The target was the HigA family addiction module antidote protein from Pararobbsia silviterrae.

Target sequence: MANSEFIHPGVIVRQHCLERFNLSVTEAAAALGVSRQALTNLLGGKASISPEMALRLDKAFGGGAETWLQRQLLHDLAKARLRLNELNGVRMVTEQQSSLF

Starting nanobody, numbered sequentially along the chain: DVQLVESGGGLVQPGGSLRLSCAASGDIFIIEEMGWYRQAPGKQRELVATIFINGITLYADSVKGRFTISRDNAKNTVYLQMNSLRPEDTAVYYCNALLDSDSEPPAFYWGQGTLVTVSS

Computed backbone of the complex, before any changes:
Amino acid sequence: MANSEFIHPGVIVRQHCLERFNLSVTEAAAALGVSRQALTNLLGGKASISPEMALRLDKAFGGGAETWLQRQLLHDLAKARLRLNELNGVRMVTEQQSSLF
Amino acid sequence: DVQLVESGGGLVQPGGSLRLSCAASGDIFIIEEMGWYRQAPGKQRELVATIFINGITLYADSVKGRFTISRDNAKNTVYLQMNSLRPEDTAVYYCNALLDSDSEPPAFYWGQGTLVTVSS
Repeated sequence: MANSEFIHPGVIVRQHCLERFNLSVTEAAAALGVSRQALTNLLGGKASISPEMALRLDKAFGGGAETWLQRQLLHDLAKARLRLNELNGVRMVTEQQSSLF
Repeated sequence: DVQLVESGGGLVQPGGSLRLSCAASGDIFIIEEMGWYRQAPGKQRELVATIFINGITLYADSVKGRFTISRDNAKNTVYLQMNSLRPEDTAVYYCNALLDSDSEPPAFYWGQGTLVTVSS
């Protein structure tokens, strides 16, 4: 993809959780204790991994809750940086500013 | 056409050290993370350590303070320094990377594994 976005974590959930264990979406949703629709939204990139979902993913499939959150963070921050680069009016605040300078 | 090649495994006494290396080669666009998982006989593969493109490192609790992960981005290589090794660290260690390539969808790629045996 030309616009440098990081991989949405739903792609990784499909690979590491469903495909690794040969699970259907229905079976994986049951293992996570969530609805089929909630998991479908995550797998399709329409939902983010919350801290609760990260804990569910870790308990059911392993890999570490913090690791799941870091993947989500990288995706979200990359997306936000594209938006912020288009914004004006953000300035650095310094703690030692003196009007004498 | 991505390949991950591990090296550095072997037999070591308890308390000893090993350094694992893993180099990624092939048609690579970007590597979002590289890391190490391990699998002992009869157990599920578990995360050992991973390092993300932004420099954040994460470790399994069982290895914190003993293992150190690092990354050389110019060489697409990840290292795992393993100190104070214990018999329970015995496993096949797999390198992995989460990356985009030109010819495949984004995915985790896995090496073939290197055996680490910690035995008195």

All structures and effects described here were computed, not measured, and real binding may differ.

The first mutant carried Phe52Asn in the binder's CDR2, and its engagement with the target was predicted to be impaired. In the starting design, Phe52 lay against Thr67, Gln70 and Leu74, on successive turns of a target helix. With asparagine there, the binder could not be placed on the target with confidence. A small polar amide probably could not cover the surface that the aromatic ring had spanned. The starting design remained the parent, the best design so far and the basis for the next mutant.

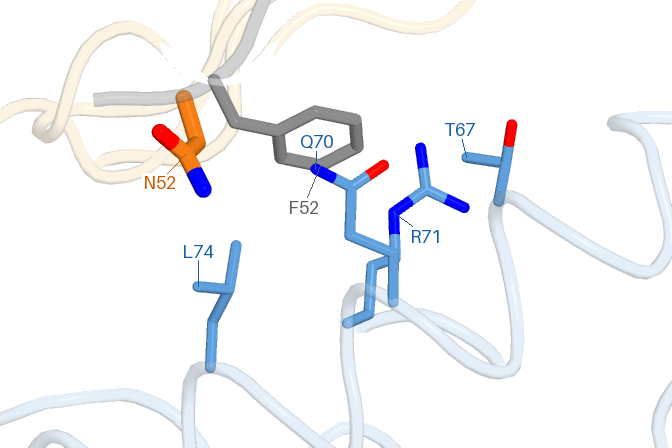
Phe52Asn beside target Thr67, Gln70, Arg71 and Leu74, with the old side chain in gray, the new one in orange and the target's residues in blue. Throughout, dashed lines are the polar contacts of just the one model drawn; a bond that most other predictions lack is treated as absent in the text.

Leu58Ile, also in CDR2, was computed to be favorable for binding. Both side chains rested on target Glu66 and Thr67, so no new partner accounted for the gain. Isoleucine has the same size and nonpolar character as leucine but branches closer to the backbone, which may have given a better fit against the helix. This mutant became the parent.

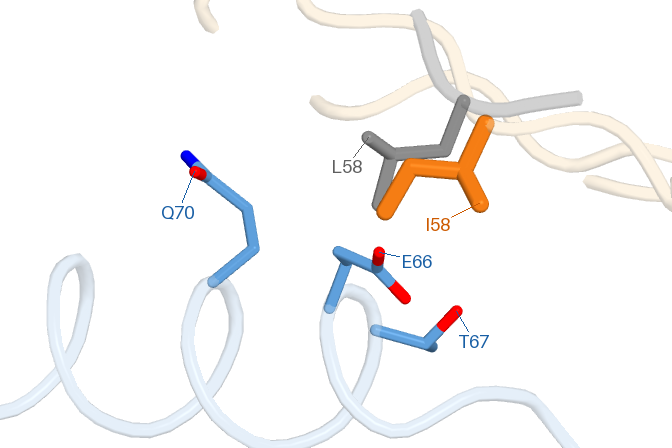
Leu58Ile with target Glu66, Thr67 and Gln70.

Following Ile58Glu, the target was expected to be bound far worse than by the parent. The isoleucine had covered target Glu66 and Thr67, whereas the mutant gave no reliable arrangement of the two proteins. A polar group is costly to withdraw from water into a site that suits hydrocarbon, and repulsion from target Glu66 may have added to that cost. Ile58 was retained.

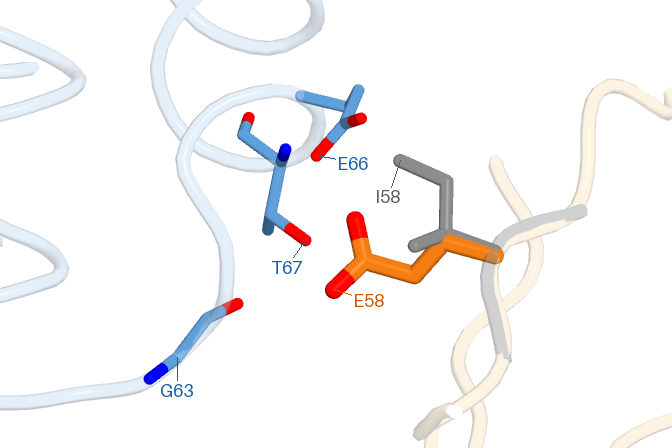
Ile58Glu superimposed on the parent's pose, with target Gly63, Glu66 and Thr67.

The mutant combining Glu32Val, Ile53Tyr and Leu99Phe was modelled as binding much less tightly than the parent. Binder Glu32, in CDR1, had lain against target Phe6 and Ile7 and hydrogen bonded to the Ile7 backbone. Binder Ile53 had met target Phe6 and Leu74, while Leu99 in CDR3 only grazed target Ile7. The mutant's own contacts were uncertain. A valine side chain cannot form that hydrogen bond, and the two new rings may have crowded the interface, but the effects could not be separated. None of the replacements was kept.

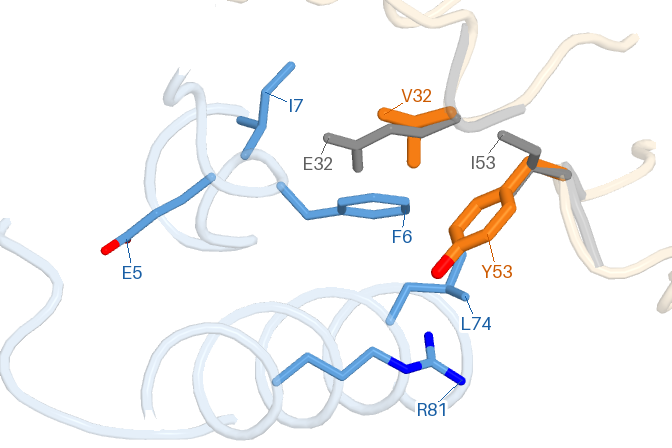
Glu32Val and Ile53Tyr superimposed on the parent's pose, with target Glu5, Phe6, Ile7, Leu74 and Arg81.

With Ala107Gly in CDR3, predicted binding improved. Alanine and glycine alike made only glancing contact with target Ile7 and Gln15. The differences lay elsewhere: binder Ser101 gained a hydrogen bond to the backbone of target Glu5, and binder Phe29 lost its contact with target Met1. Glycine permits backbone angles that other residues disfavor, so it may have acted by letting the loop settle differently. The replacement was carried forward.

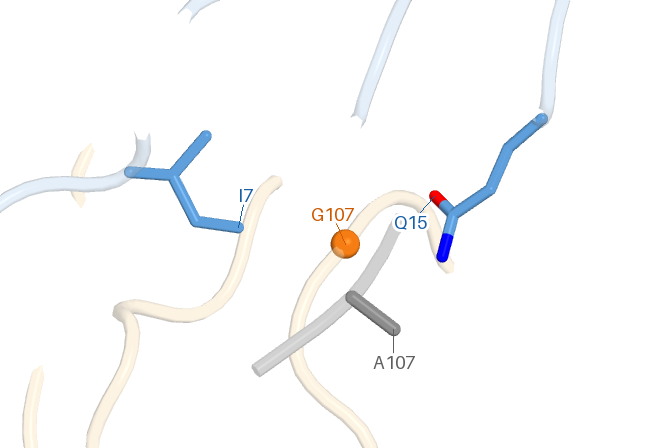
Ala107Gly with target Ile7 and Gln15.

When the binder took on Leu98Ser, its engagement with the target was predicted to be severely impaired. Leu98 had reached from CDR3 to target Ile7, Ile12 and Arg71, and no trustworthy complex emerged with serine in its place. The two isoleucines offer a hydrophobic surface, which a short side chain ending in a hydroxyl would probably cover poorly. The parent was unchanged.

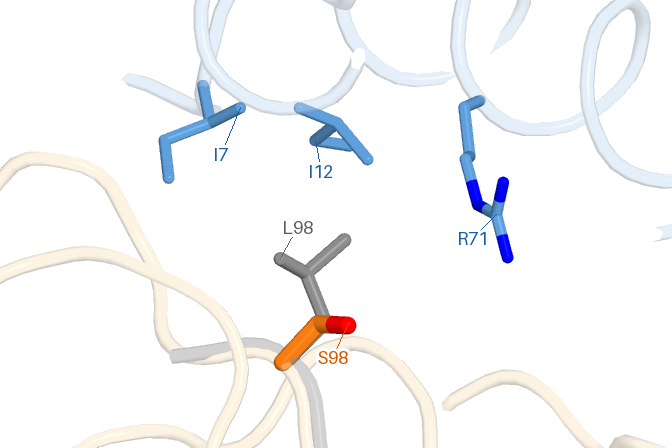
Leu98Ser superimposed on the parent's pose, with target Ile7, Ile12 and Arg71.

Asp100Gln and Phe108Ile, made together in CDR3, were favorable for computed binding. Asp100 had hydrogen bonded to target Ser4. The longer, neutral glutamine instead lay against target Ile7 and bonded to the backbone of target Glu5, while binder Ser101 gave up its own bond to that residue. At position 108, isoleucine kept the ring's contacts with target Ile12 and His16 and the backbone hydrogen bond to target Gln15, but no longer reached target Arg71. Glutamine's reach and its ability to donate a hydrogen bond plausibly suited the target's N-terminal loop, although neither replacement was tested alone. Both entered the parent.

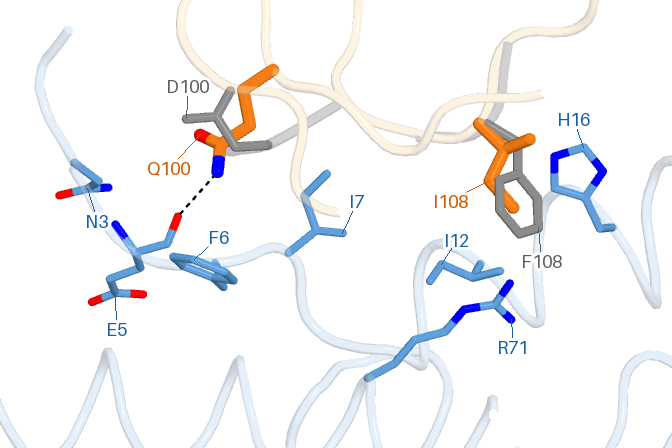
Phe108Ile and Asp100Gln with target Asn3, Glu5, Phe6, Ile7, Ile12, His16 and Arg71.

After Glu32Tyr, the target was expected to be held far more weakly than by the parent. Tyrosine still lay against target Phe6 and Ile7, but the hydrogen bond moved from the backbone of Ile7 to that of target Glu5. Farther away, binder Phe52 lost contact with target Arg71, and binder Ile108 with target His16. These changes suggested that accommodating the ring shifted the binder, so that a locally reasonable contact came at the expense of packing elsewhere. Glu32 stayed.

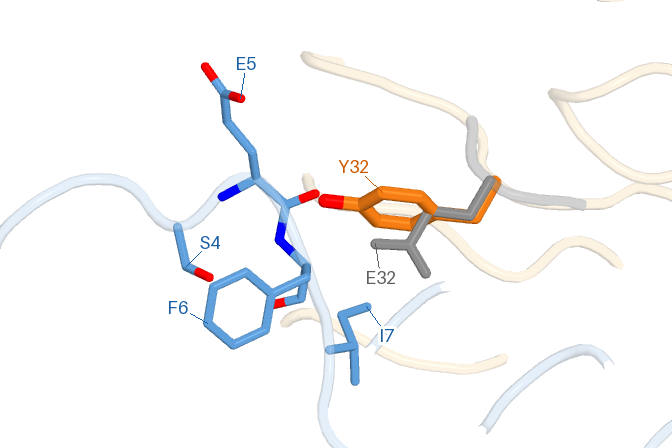
Glu32Tyr with target Ser4, Glu5, Phe6 and Ile7.

The Thr57Lys mutant was predicted to bind about as tightly as the parent. Although position 57 sat between two CDR2 residues that touched the target, neither threonine nor lysine made a persistent contact, which probably explained why the added length and charge mattered little. The parent kept its threonine.

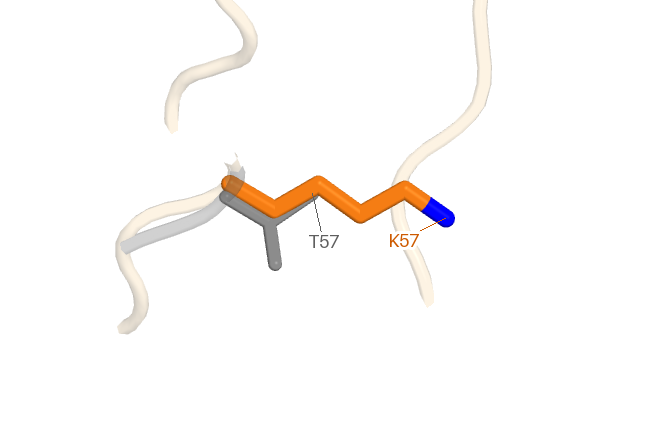
Thr57Lys, with no target residue near enough to be drawn.

With Ile58Gln, modelled binding worsened sharply. The parent's isoleucine had rested on target Glu66 and Thr67, and the mutant's position on the target was left in doubt. Because glutamine is neutral, charge repulsion alone was unlikely to explain the earlier result with glutamate. The simplest reading of all the residues tried was that position 58 needed a nonpolar side chain, even beside polar target residues, whose carbon atoms also offer a packing surface. The replacement was discarded.

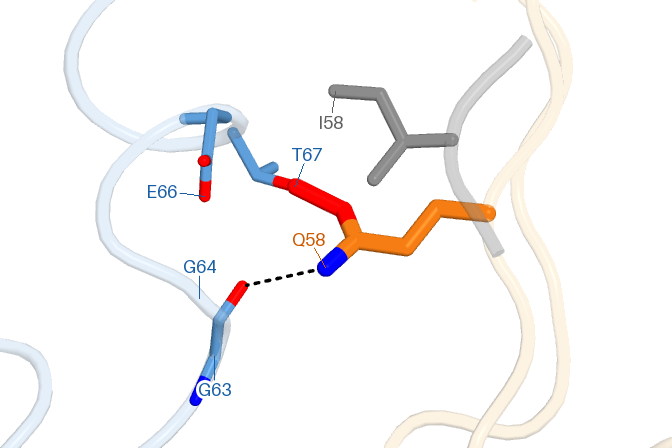
Ile58Gln with target Gly63, Gly64, Glu66 and Thr67.

When the binder acquired Phe52Leu and Pro106Phe, its expected engagement with the target was greatly reduced. Phe52 had spanned target Thr67, Gln70, Arg71 and Leu74. Pro106, in CDR3, had touched target Ile7 and made a hydrogen bond through its backbone to target Gln15. No dependable structure showed what the new residues did. Leucine preserves hydrophobicity but not the flat aromatic face, and phenylalanine in place of proline adds bulk while removing a backbone restraint. Either could have been responsible, and neither was kept.

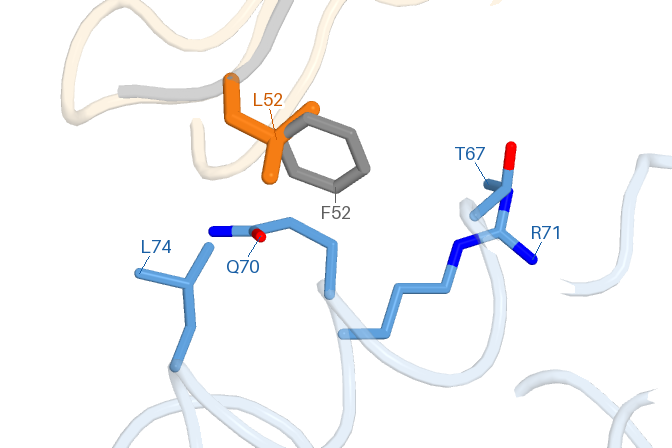
Phe52Leu superimposed on the parent's pose, with target Thr67, Gln70, Arg71 and Leu74.

The pairing of Glu33Asp with Ile53Val was computed to be highly unfavorable for binding. Glu33, in CDR1, had formed a salt bridge with target Arg71, and binder Ile53 had leaned on target Phe6. The mutant had no well-defined placement. Each replacement conserved the chemistry of its side chain while removing one carbon, so reach appeared to matter at one or both sites. An aspartate, for instance, might have fallen short of the arginine. The parent stood.

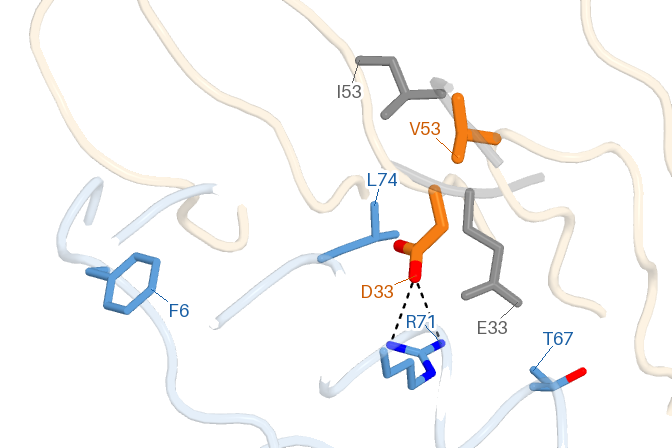
Glu33Asp and Ile53Val with target Phe6, Thr67, Arg71 and Leu74.

Following Thr57Lys, Leu98Val and Asp102Arg, the target was predicted to be bound better than by the parent. Binder positions 57 and 102 made no lasting contact before or after. Val98 kept leucine's contact with target Ile12 but lost that with target Ile7, and binder Ile108 ceased to pack against target Ile12 and His16. The contacts therefore did not explain the gain. The added positive charge or a change in the conformation of CDR3 may have contributed, but no single replacement could be credited, and Thr57Lys alone had been neutral. All three were carried forward.

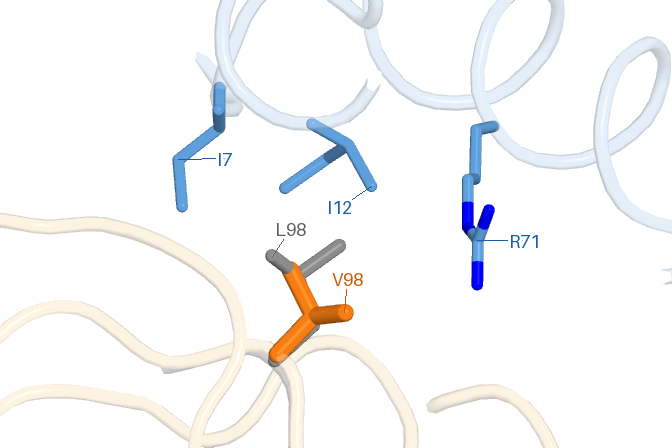
Leu98Val with target Ile7, Ile12 and Arg71.

The Ile56Leu mutant was modelled as binding about as tightly as its parent. Either isomer at this CDR2 position lay against target Gln70. Elsewhere, binder Ile108 regained contact with target Ile12, while binder Ile53 lost contact with target Leu74. The location of the branch seemed to matter less here than at position 58, and Ile56 was retained.

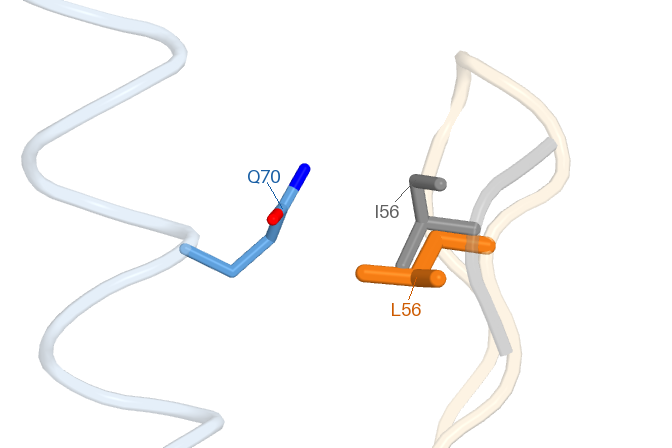
Ile56Leu with target Gln70.

With Phe29Ser and Glu32Tyr together in CDR1, predicted binding worsened. Neither residue at position 29 touched the target consistently. Tyr32 again kept the contacts with target Phe6 and Ile7 and bonded to the backbone of target Glu5 instead of Ile7. Binder Gln100 lost its own bond to that backbone, and binder Ile30 and Ile53 came away from target Phe6. Binder Ile108 gained packing against target Gln15, but framework Arg45 came close to the like charge of target Arg20. Tyrosine was the likelier cause, given its effect alone, though a part for Ser29 could not be excluded. The pair was not adopted.

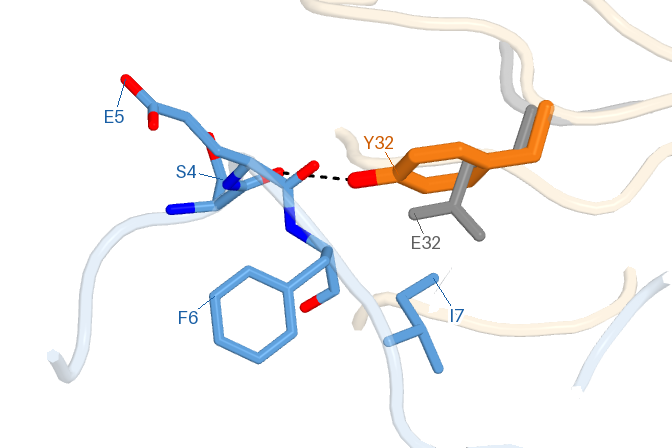
Glu32Tyr beside target Ser4, Glu5, Phe6 and Ile7.

When the binder took on Phe52Gly, its engagement with the target was expected to be much impaired. Glycine removed the entire side chain that had covered target Thr67, Gln70, Arg71 and Leu74, and the complex could no longer be modelled with confidence. Together with the asparagine mutant, this suggested that the ring's broad contact with the helix was a mainstay of the interface. Phe52 was kept.

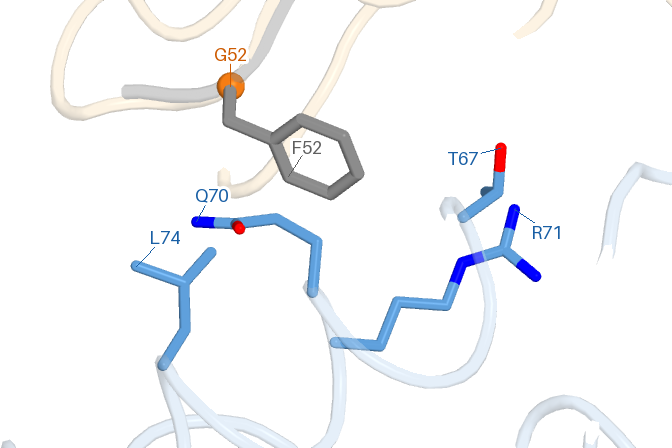
Phe52Gly superimposed on the parent's pose, with target Thr67, Gln70, Arg71 and Leu74.

The best design overall carried Thr57Lys, Leu58Ile, Leu98Val, Asp100Gln, Asp102Arg, Ala107Gly and Phe108Ile. It was predicted to bind far better than the starting nanobody, and its interface was modelled with confidence.

Final sequence: DVQLVESGGGLVQPGGSLRLSCAASGDIFIIEEMGWYRQAPGKQRELVATIFINGIKIYADSVKGRFTISRDNAKNTVYLQMNSLRPEDTAVYYCNAVLQSRSEPPGIYWGQGTLVTVSS

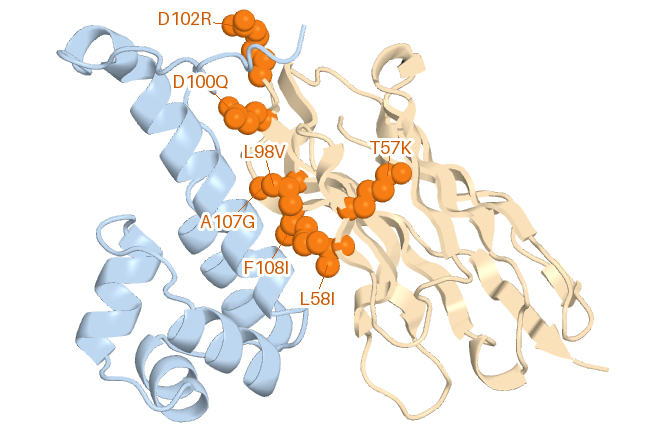
The whole final complex, with the target in pale blue, the binder in pale orange and the side chains that differ from the start as orange spheres.

The predictions favored a binder that engaged both the target helix running from Glu66 to Leu74 and the target's N-terminal region. Against the helix, they favored an aromatic ring at binder position 52 and a nonpolar side chain at 58, with isoleucine preferred to leucine, while either isomer served at 56. Binder Glu33 paired with target Arg71, and binder Ile53 bridged target Leu74 and Phe6. Framework Tyr37 and Leu47 covered target Gly63 nearby.

Along the target's N-terminal loop, the favored design hydrogen bonded to the backbone through binder Glu32 and Gln100, with binder Ile30 on target Phe6 and binder Pro106 on target Ile7. An aliphatic residue at binder position 98, leucine or valine, met target Ile12. The binder's backbone at 106 and 108 bonded to target Gln15, with glycine preferred to alanine between them, and framework Trp110 lay against target His16.

The changes to avoid, according to the predictions, were loss of the ring at binder position 52, polar side chains at 58 or 98, tyrosine at 32, and the joint shortening of 33 and 53. Positive charge was accommodated at 57 and 102, where the binder made no steady contact with the target.